Redesigning a minibinder against a CorA transporter

The target, from a Bacillaceae CorA family divalent cation transporter: MIHTIAVTKDQQVLHDISIQELVDSKISWYWVDFHSPTEEETQLLYTFFNFHPLSIEDCLHFFQRPKVDFYEDYNFYVLHTINPQTLLAEEVDIFFGKNFIVSSPEE

The starting binder, 70 residues long: RRARSLADALRERLLLAFRIPLPDGAEVEVYLFAYDPETERRVREAAERDGWYALVRPDRGLIFALRVRR

The predicted pose of the binder on its target:
């Protein structure tokens, strides 16, 4: 499942619009959250977003240490949080670019 | 003590803050908070009153909060 939030040039917030709508010229900024994504949905990291393969590999693999990687078009953040039900650490991966945030939780 | 922003009010739970300028002079504020039920309650109240949009991910221990500020 993919959740989207977009901000338009006239400062309106749109939510749950399609990935294809994010490229509309009226969109100035967006946030995409991958929530238990399908394999087809994870391919968007490669095909739509064109993120660096090393970032995507880190995002999809088990538990990186907290870090920031710097790329030309974005920074890649790895954070750790605590799952309130299991009390175990969870990894959260964030791609932060000039006009977007993409959050991709590991499985 | 009086909180001036959502980030100030929930400082102990704040993980990251992004402030993104928009072309029209507005700003997008995005905050990531560590999840707990009280933080969720306060963020949802802010969404109802102050134009915050919230995405709550208890399964990842996270709350995302977003607002466009003029």
């Amino acid at each position: 499942m993919i959740h989207t939030i977009a901000v338009t040039k006239d400062q309106q917030v749109l939510h749950d619009i399609s990935i294809q709508e994010l490229v509309d010229s009226k969109i100035s900024w967006y946030w995409v959250d991958f929530h238990s994504p399908t394999e087809e949905e994870t391919q968007l990291l490669y095909t739509f977003f064109n993120f660096h393969p090393l970032s995507i590999e880190d995002c999809l693999h088990f538990f990186q240490r907290p870090k920031v990687d710097f790329y030309e078009d974005y920074n890649f953040y790895v954070l750790h949080t605590i799952n309130p039900q299991t009390l175990l650490a969870e990894e959260v991966d964030i791609f932060f670019g000039k006009n977007f945030i993409v959050s991709s939780p590991e499985e | 003590r009086r909180a001036r922003s959502l980030a100030d009010a929930l400082r102990e739970r704040l993980l990251l803050a992004f402030r993104i300028p928009l072309p029209d002079g507005a700003e997008v504020e995005v905050y990531l908070f560590a999840y707990d039920p009280e933080t969720e309650r306060r963020v949802r109240e802010a969404a109802e009153r102050d134009g915050w949009y919230a995405l709550v991910r208890p399964d990842r221990g996270l709350i995302f909060a977003l607002r466009v500020r003029r």

The site lies mostly on the target's β-strands. Trp29, Trp31, Ile94, Phe96 and Ile101 form a hydrophobic face, bordered by polar residues such as Gln11, Asp33, His35 and Asn83. The binder covers this face with four strands, while its segment from Arg57 to Arg60 supplies salt bridges and hydrogen bonds. All structures and binding effects here are computed, not measured. Each design is built on the best one so far, the parent, and compared with it.

1. V68Y is a predicted loss for binding. The binder's Val68 rests against target Val7 and Gln11, and with tyrosine there the complex cannot be placed reliably. The ring may be too bulky for a spot that suits a compact aliphatic group.

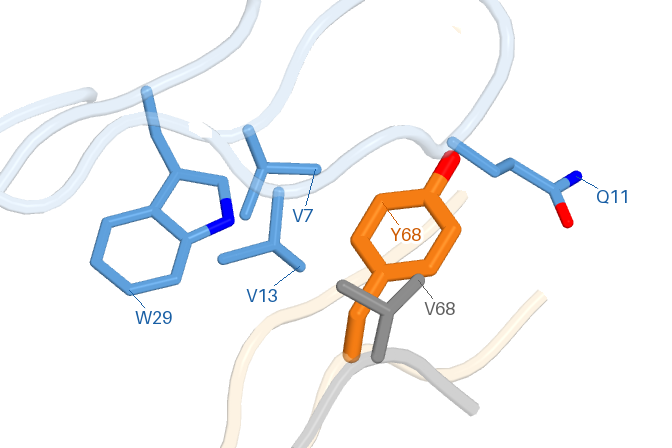
V68Y beside target Val7, Gln11, Val13 and Trp29, with the old side chain gray, the new one orange and target residues blue. The close-ups each come from a single predicted structure, whose polar contacts are dashed; some don't hold up in repeat predictions, and the text doesn't count them.

2. The Y53R/R60L mutant is expected to bind less avidly than the parent. The binder's Tyr53 lies against target Ile5 and His15, and its Arg60 forms a salt bridge with target Glu90. The mutant has no dependable pose, and losing either the ring or the charge pair could be responsible.

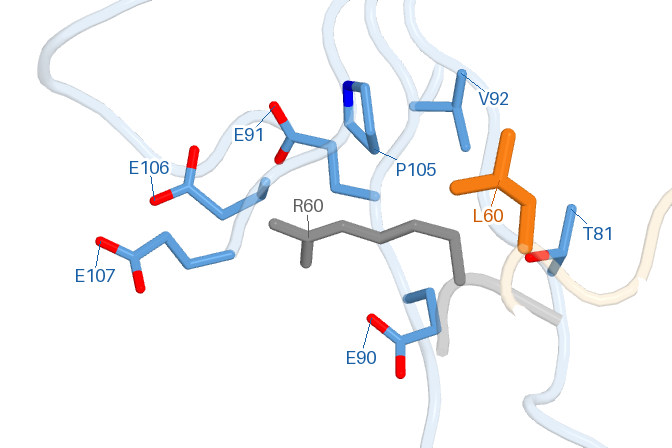
R60L with target Thr81, Glu90 and Glu106.

3. The modelled interface of D59E/L66A is likely worse than the parent's, and its geometry is uncertain. Binder Asp59 bonds to target Asn83 through its backbone, which glutamate could also do. Suspicion therefore falls on shortening binder Leu66, which covers target Ile5 and Trp29.

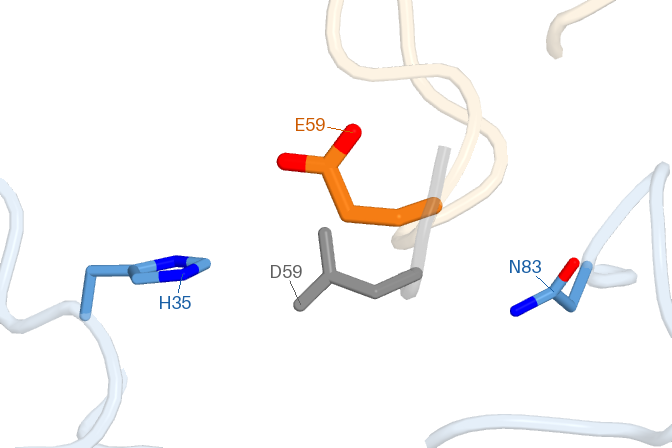
D59E beside target His35 and Asn83.

4. R57S is a computed loss for binding. Binder Arg57 pairs with target Asp33 and both hydrogen-bonds to and leans on target His35. Serine is uncharged and probably too short to do these jobs, and no convincing binding mode emerges.

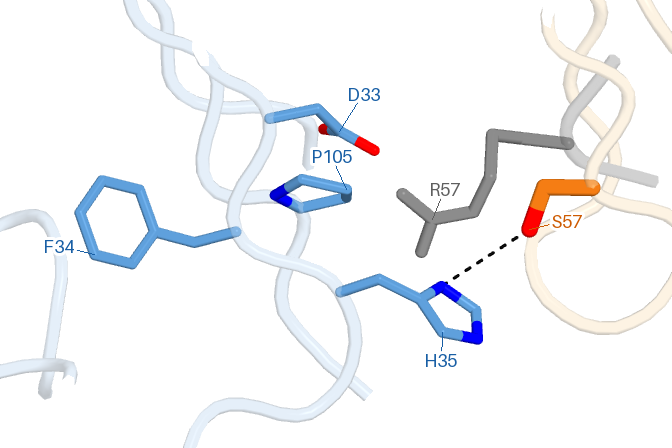
R57S with target Asp33, Phe34, His35 and Pro105.

5. The L15A/G61A mutant is predicted to bind less avidly than the parent. Binder Leu15 and Gly61 only graze the target around Thr81, and the mutant's placement is unresolved, so contacts explain little. Position 61 follows a loop and may need glycine's backbone freedom.

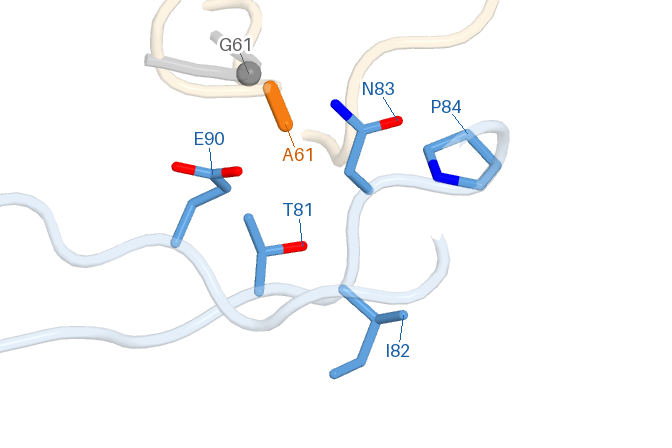
G61A near target Thr81, Ile82, Asn83 and Pro84.

6. For F18I/P58N, the computed interface is likely poorer than the parent's. Binder Phe18 nestles among target Tyr77, Phe96 and Ile101, whereas binder Pro58 hardly reaches the target. Lost ring packing and a looser loop are both plausible, with no trustworthy model to separate them.

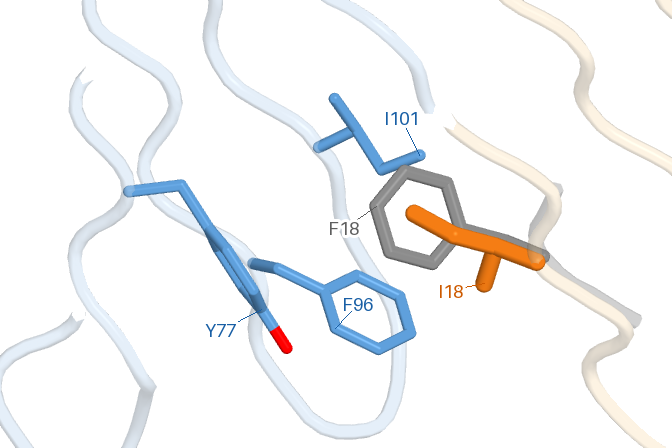
F18I among target Tyr77, Phe96 and Ile101.

7. I20W/A26F is a large predicted gain for binding and becomes the parent. Binder Trp20 keeps isoleucine's contacts with target Trp29 and Phe96, reaches Phe100 and Ile101, and hydrogen-bonds to the target's Gly97 backbone. Binder Phe26 meets target Gln11 as alanine does, and the binder's Pro23 backbone now bonds to that glutamine. The indole, offering broad surface and an NH donor, looks the main contributor, though this pair alone cannot establish that.

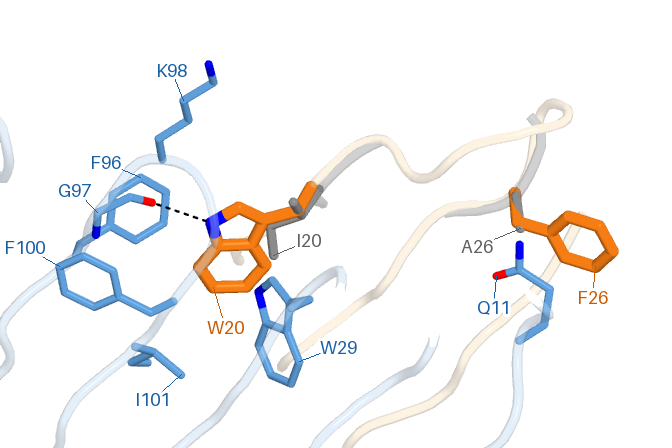
I20W/A26F with target Gln11, Trp29, Phe96, Gly97, Phe100 and Ile101.

8. The L16R/L32M mutant is expected to hold the target less tightly than the parent. Binder Met32 engages target Leu79 and Ile94, where leucine only brushes Ile94. Binder Arg16 still meets target Leu79, but a charge against that nonpolar side chain may outweigh the added packing. The bond from binder Pro23 to target Gln11 also disappears.

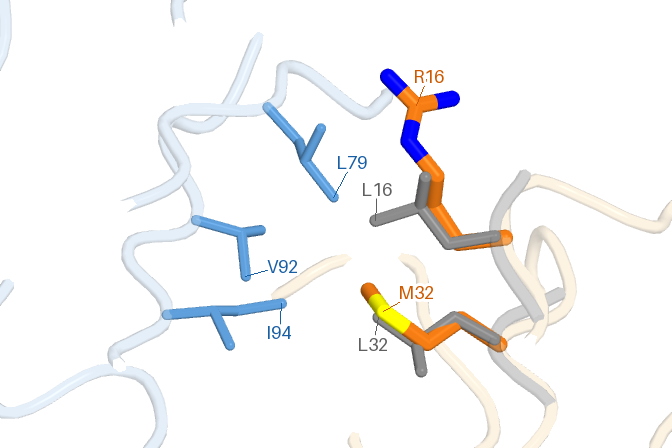
L16R/L32M beside target Leu79, Val92 and Ile94.

9. The predicted interface of F26Q/F64L is far worse than the parent's, with no reliable docking. Two binder rings go at once: Phe26, against target Gln11, and Phe64, against target Trp31 and Ser103. Phe64 sits on the hydrophobic face and may be the costlier loss.

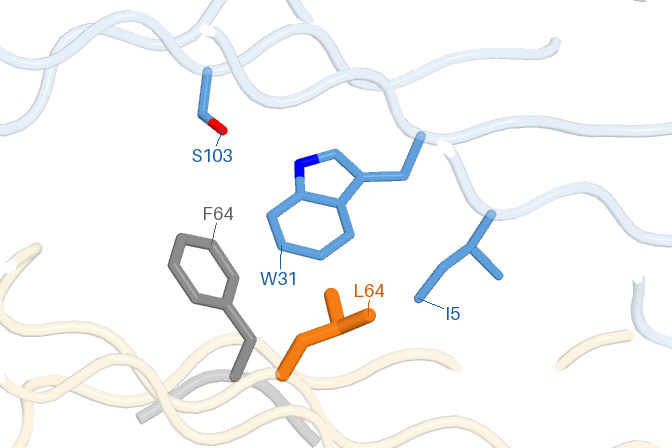
F64L with target Ile5, Trp31 and Ser103.

10. W20F/L55V is predicted to be binding-neutral, so the parent stays. Binder Phe20 retains target Trp29, Phe96 and Ile101, trades Phe100 for Lys98, and cannot bond to Gly97. Binder Val55 keeps target Trp31 but lets go of Asp33. An aromatic ring at 20 may matter more than the hydrogen bond, although new packing by binder Val30 and Leu66 could be compensating.

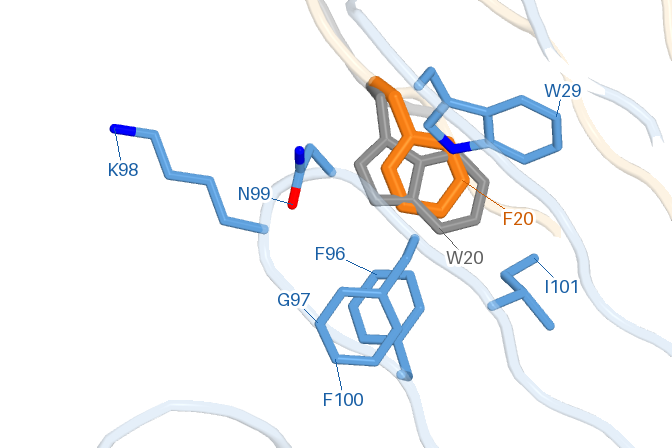
W20F among target Trp29, Phe96, Gly97, Lys98 and Ile101.

11. The Y53H mutant is expected to bind far less avidly than the parent. Binder Tyr53 covers target Ile5 and His15, and this single replacement leaves the complex without a credible pose. The smaller, more polar imidazole presumably cannot supply the same packing surface.

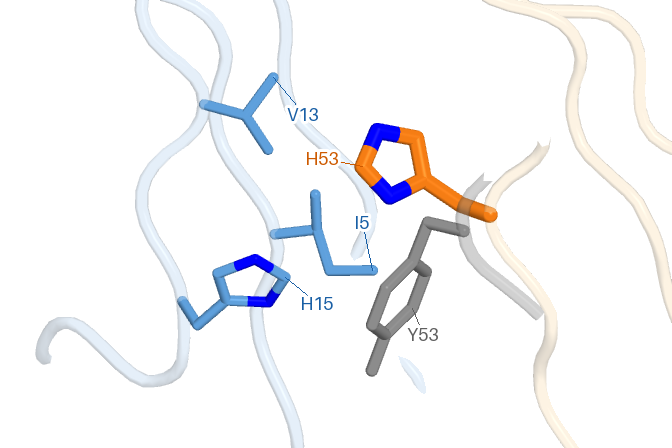
Y53H laid onto the parent's pose, with target Ile5, Val13 and His15.

12. The modelled interface of D59E/L62V is likely better than the parent's, and both replacements are carried forward. Binder Glu59 keeps the backbone bond to target Asn83 but lacks the bond to His35 that aspartate makes in the parent. Binder Val62 holds target Val92 and releases Thr81, while binder Phe64 gains target Ile94. The smaller valine may let that ring settle, but the contacts do not clearly explain the gain.

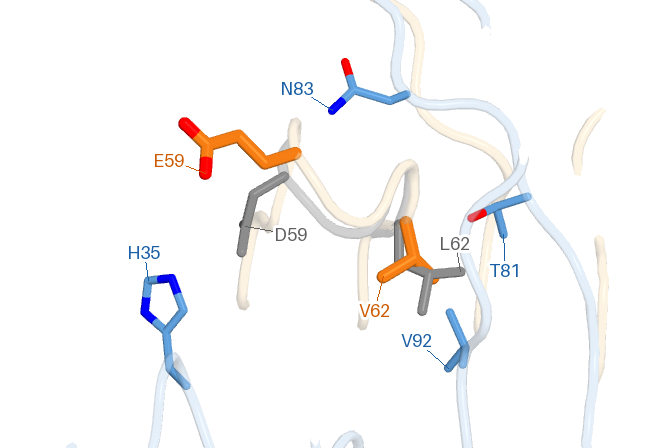
D59E/L62V with target His35, Thr81, Asn83 and Val92.

13. F18G/F26D is a computed loss for binding. Binder Phe18 touches target Tyr77, Ile94, Phe96 and Ile101, whereas glycine scarcely reaches Phe96. Binder Leu16 picks up target Ile94 and Phe96, apparently without making up the difference. Binder Asp26 stays against target Gln11, though exchanging a ring for a charge may also cost something.

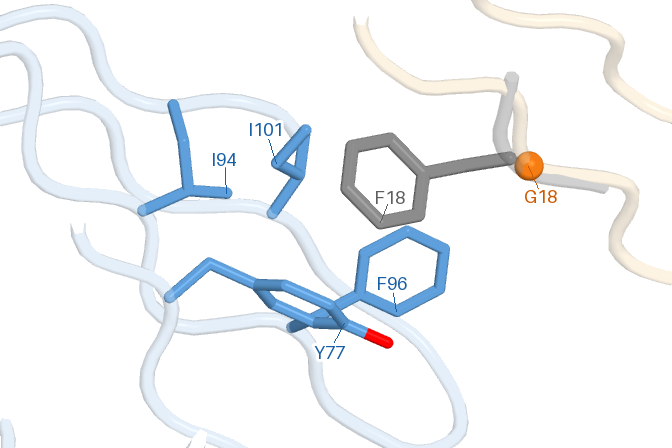
F18G among target Tyr77, Ile94, Phe96 and Ile101.

14. The E59F/F64I mutant is predicted to bind much less avidly than the parent. Binder Phe59 loses the backbone bond to target Asn83 and merely skims that polar edge. Binder Ile64 keeps target Trp31 but loses Ile94 and Ser103. Both ends of the exchange look unfavorable: a ring arrives in polar surroundings while another leaves the hydrophobic face.

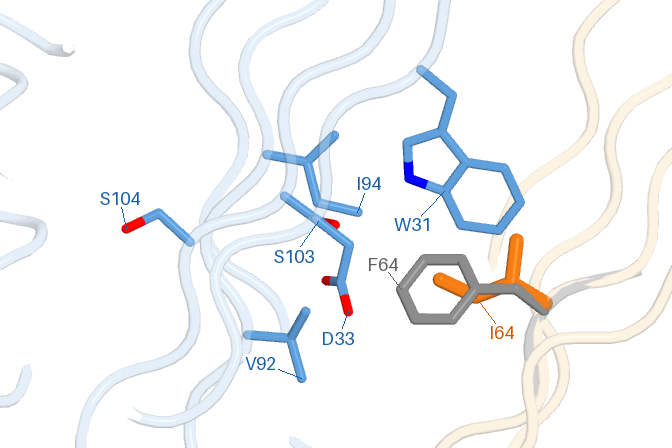
F64I with target Trp31, Ile94 and Ser103.

15. For W20I, the computed interface is likely worse than the parent's. Isoleucine still meets target Trp29 and Phe96 but gives up Asn99, Phe100, Ile101 and the bond to Gly97. This reversion isolates binder position 20 and, with the phenylalanine of design 10, suggests that a broad aromatic surface is what helps there.

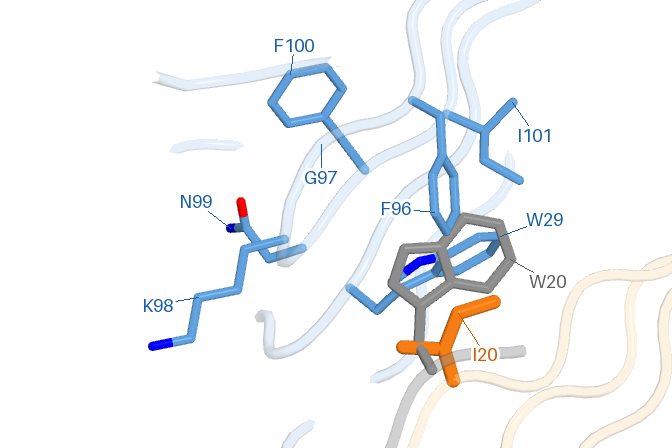
W20I beside target Trp29, Phe96, Gly97, Phe100 and Ile101.

16. Y35Q/E59A is a large predicted loss for binding. Binder Tyr35 rests on target Pro84, a favorable ring-to-proline arrangement that glutamine reduces to a glancing touch. Binder Ala59 preserves the backbone bond to target Asn83, while binder Phe18 and Phe64 both lose target Ile94. The interface may shift as a whole, and neither replacement can be singled out.

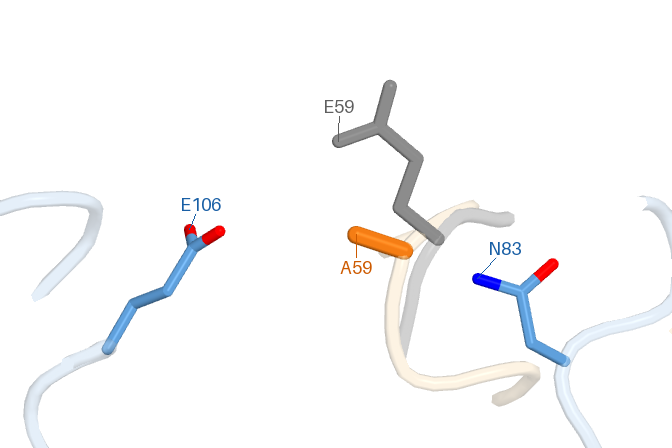
E59A near target Asn83 and Glu106.

17. The F26T/Y53L mutant is expected to bind more weakly than the parent. Binder Thr26 loses target Gln11 and finds no lasting partner. Binder Leu53 meets target Val13 and Trp29 instead of Ile5 and His15, and packing rearranges elsewhere too. The new contacts apparently do not substitute for those of the two rings.

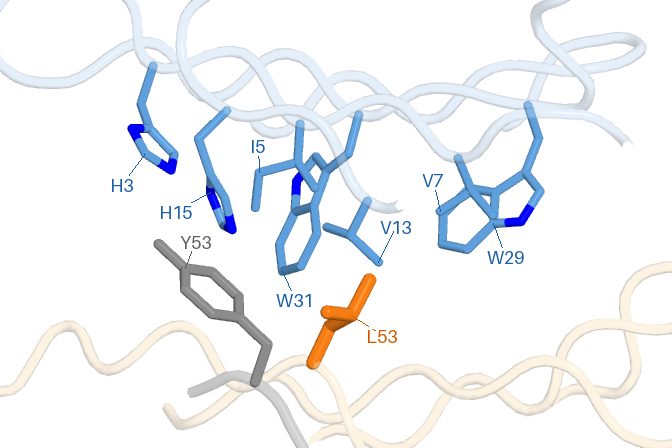
Y53L with target Ile5, Val13, His15 and Trp29.

18. The modelled interface of F18L/V68I is likely equal to the parent's, and neither replacement is kept. Binder Leu18 retains only target Phe96, binder Ile68 meets target Val7 as valine does, and binder Pro23 gains target Lys9. Position 18 seems to tolerate a nonaromatic hydrophobe, unless the other changes mask a loss.

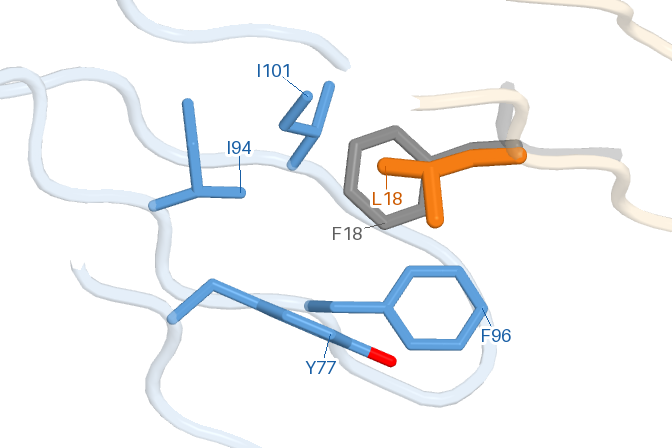
F18L among target Tyr77, Ile94, Phe96 and Ile101.

19. L66M is a predicted gain for binding and is kept. Binder Met66 lies against target Trp29 and Trp31, just as leucine does, and binder Val68 regains target Gln11. With the partners unchanged, the likely explanation is fit: a flexible chain with a polarizable sulfur suits two indole rings.

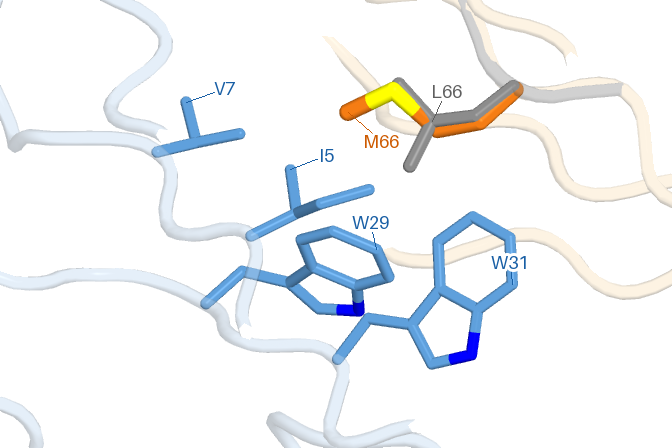
L66M with target Ile5, Val7, Trp29 and Trp31.

The best design is design 19, which carries I20W/A26F/D59E/L62V/L66M. Its interface is modelled with confidence, and it is predicted to bind far better than the start.

Its sequence: RRARSLADALRERLLLAFRWPLPDGFEVEVYLFAYDPETERRVREAAERDGWYALVRPERGVIFAMRVRR

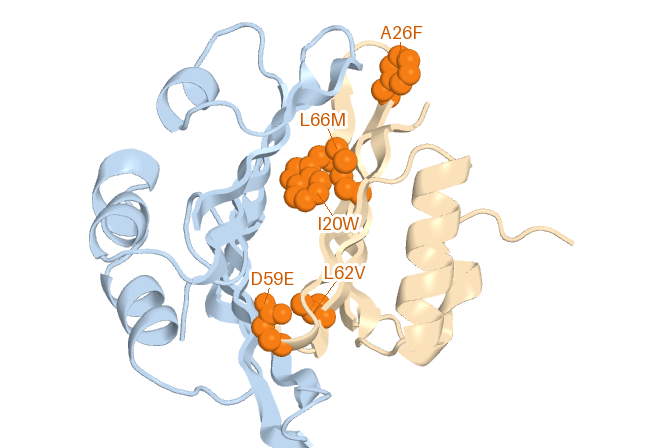
The final complex, with the target pale blue, the binder pale orange and the side chains that differ from the start as orange spheres.

The predictions favor broad nonpolar coverage of the target's aromatic face. The clearest preferences come from single replacements in the binder: tryptophan over isoleucine at 20, beside target Trp29 and Phe96; methionine over leucine at 66, against both target tryptophans; and tyrosine over histidine at 53, on target Ile5 and His15. Paired replacements suggest, less firmly, keeping rings at binder positions 26, 35 and 64, a sizeable hydrophobe at 18, and compact aliphatic groups at 62 and 68.

At the polar edge, they favor binder Arg57 opposite target Asp33, along with a loop whose Glu59 and Arg60 backbones bond to target Asn83 and Thr81. The changes to avoid are tyrosine at binder position 68, serine at 57 and removal of the ring at 53 or 64. Paired evidence also argues against a charge at 16, very small residues at 18 or 66, and nonpolar side chains at 59.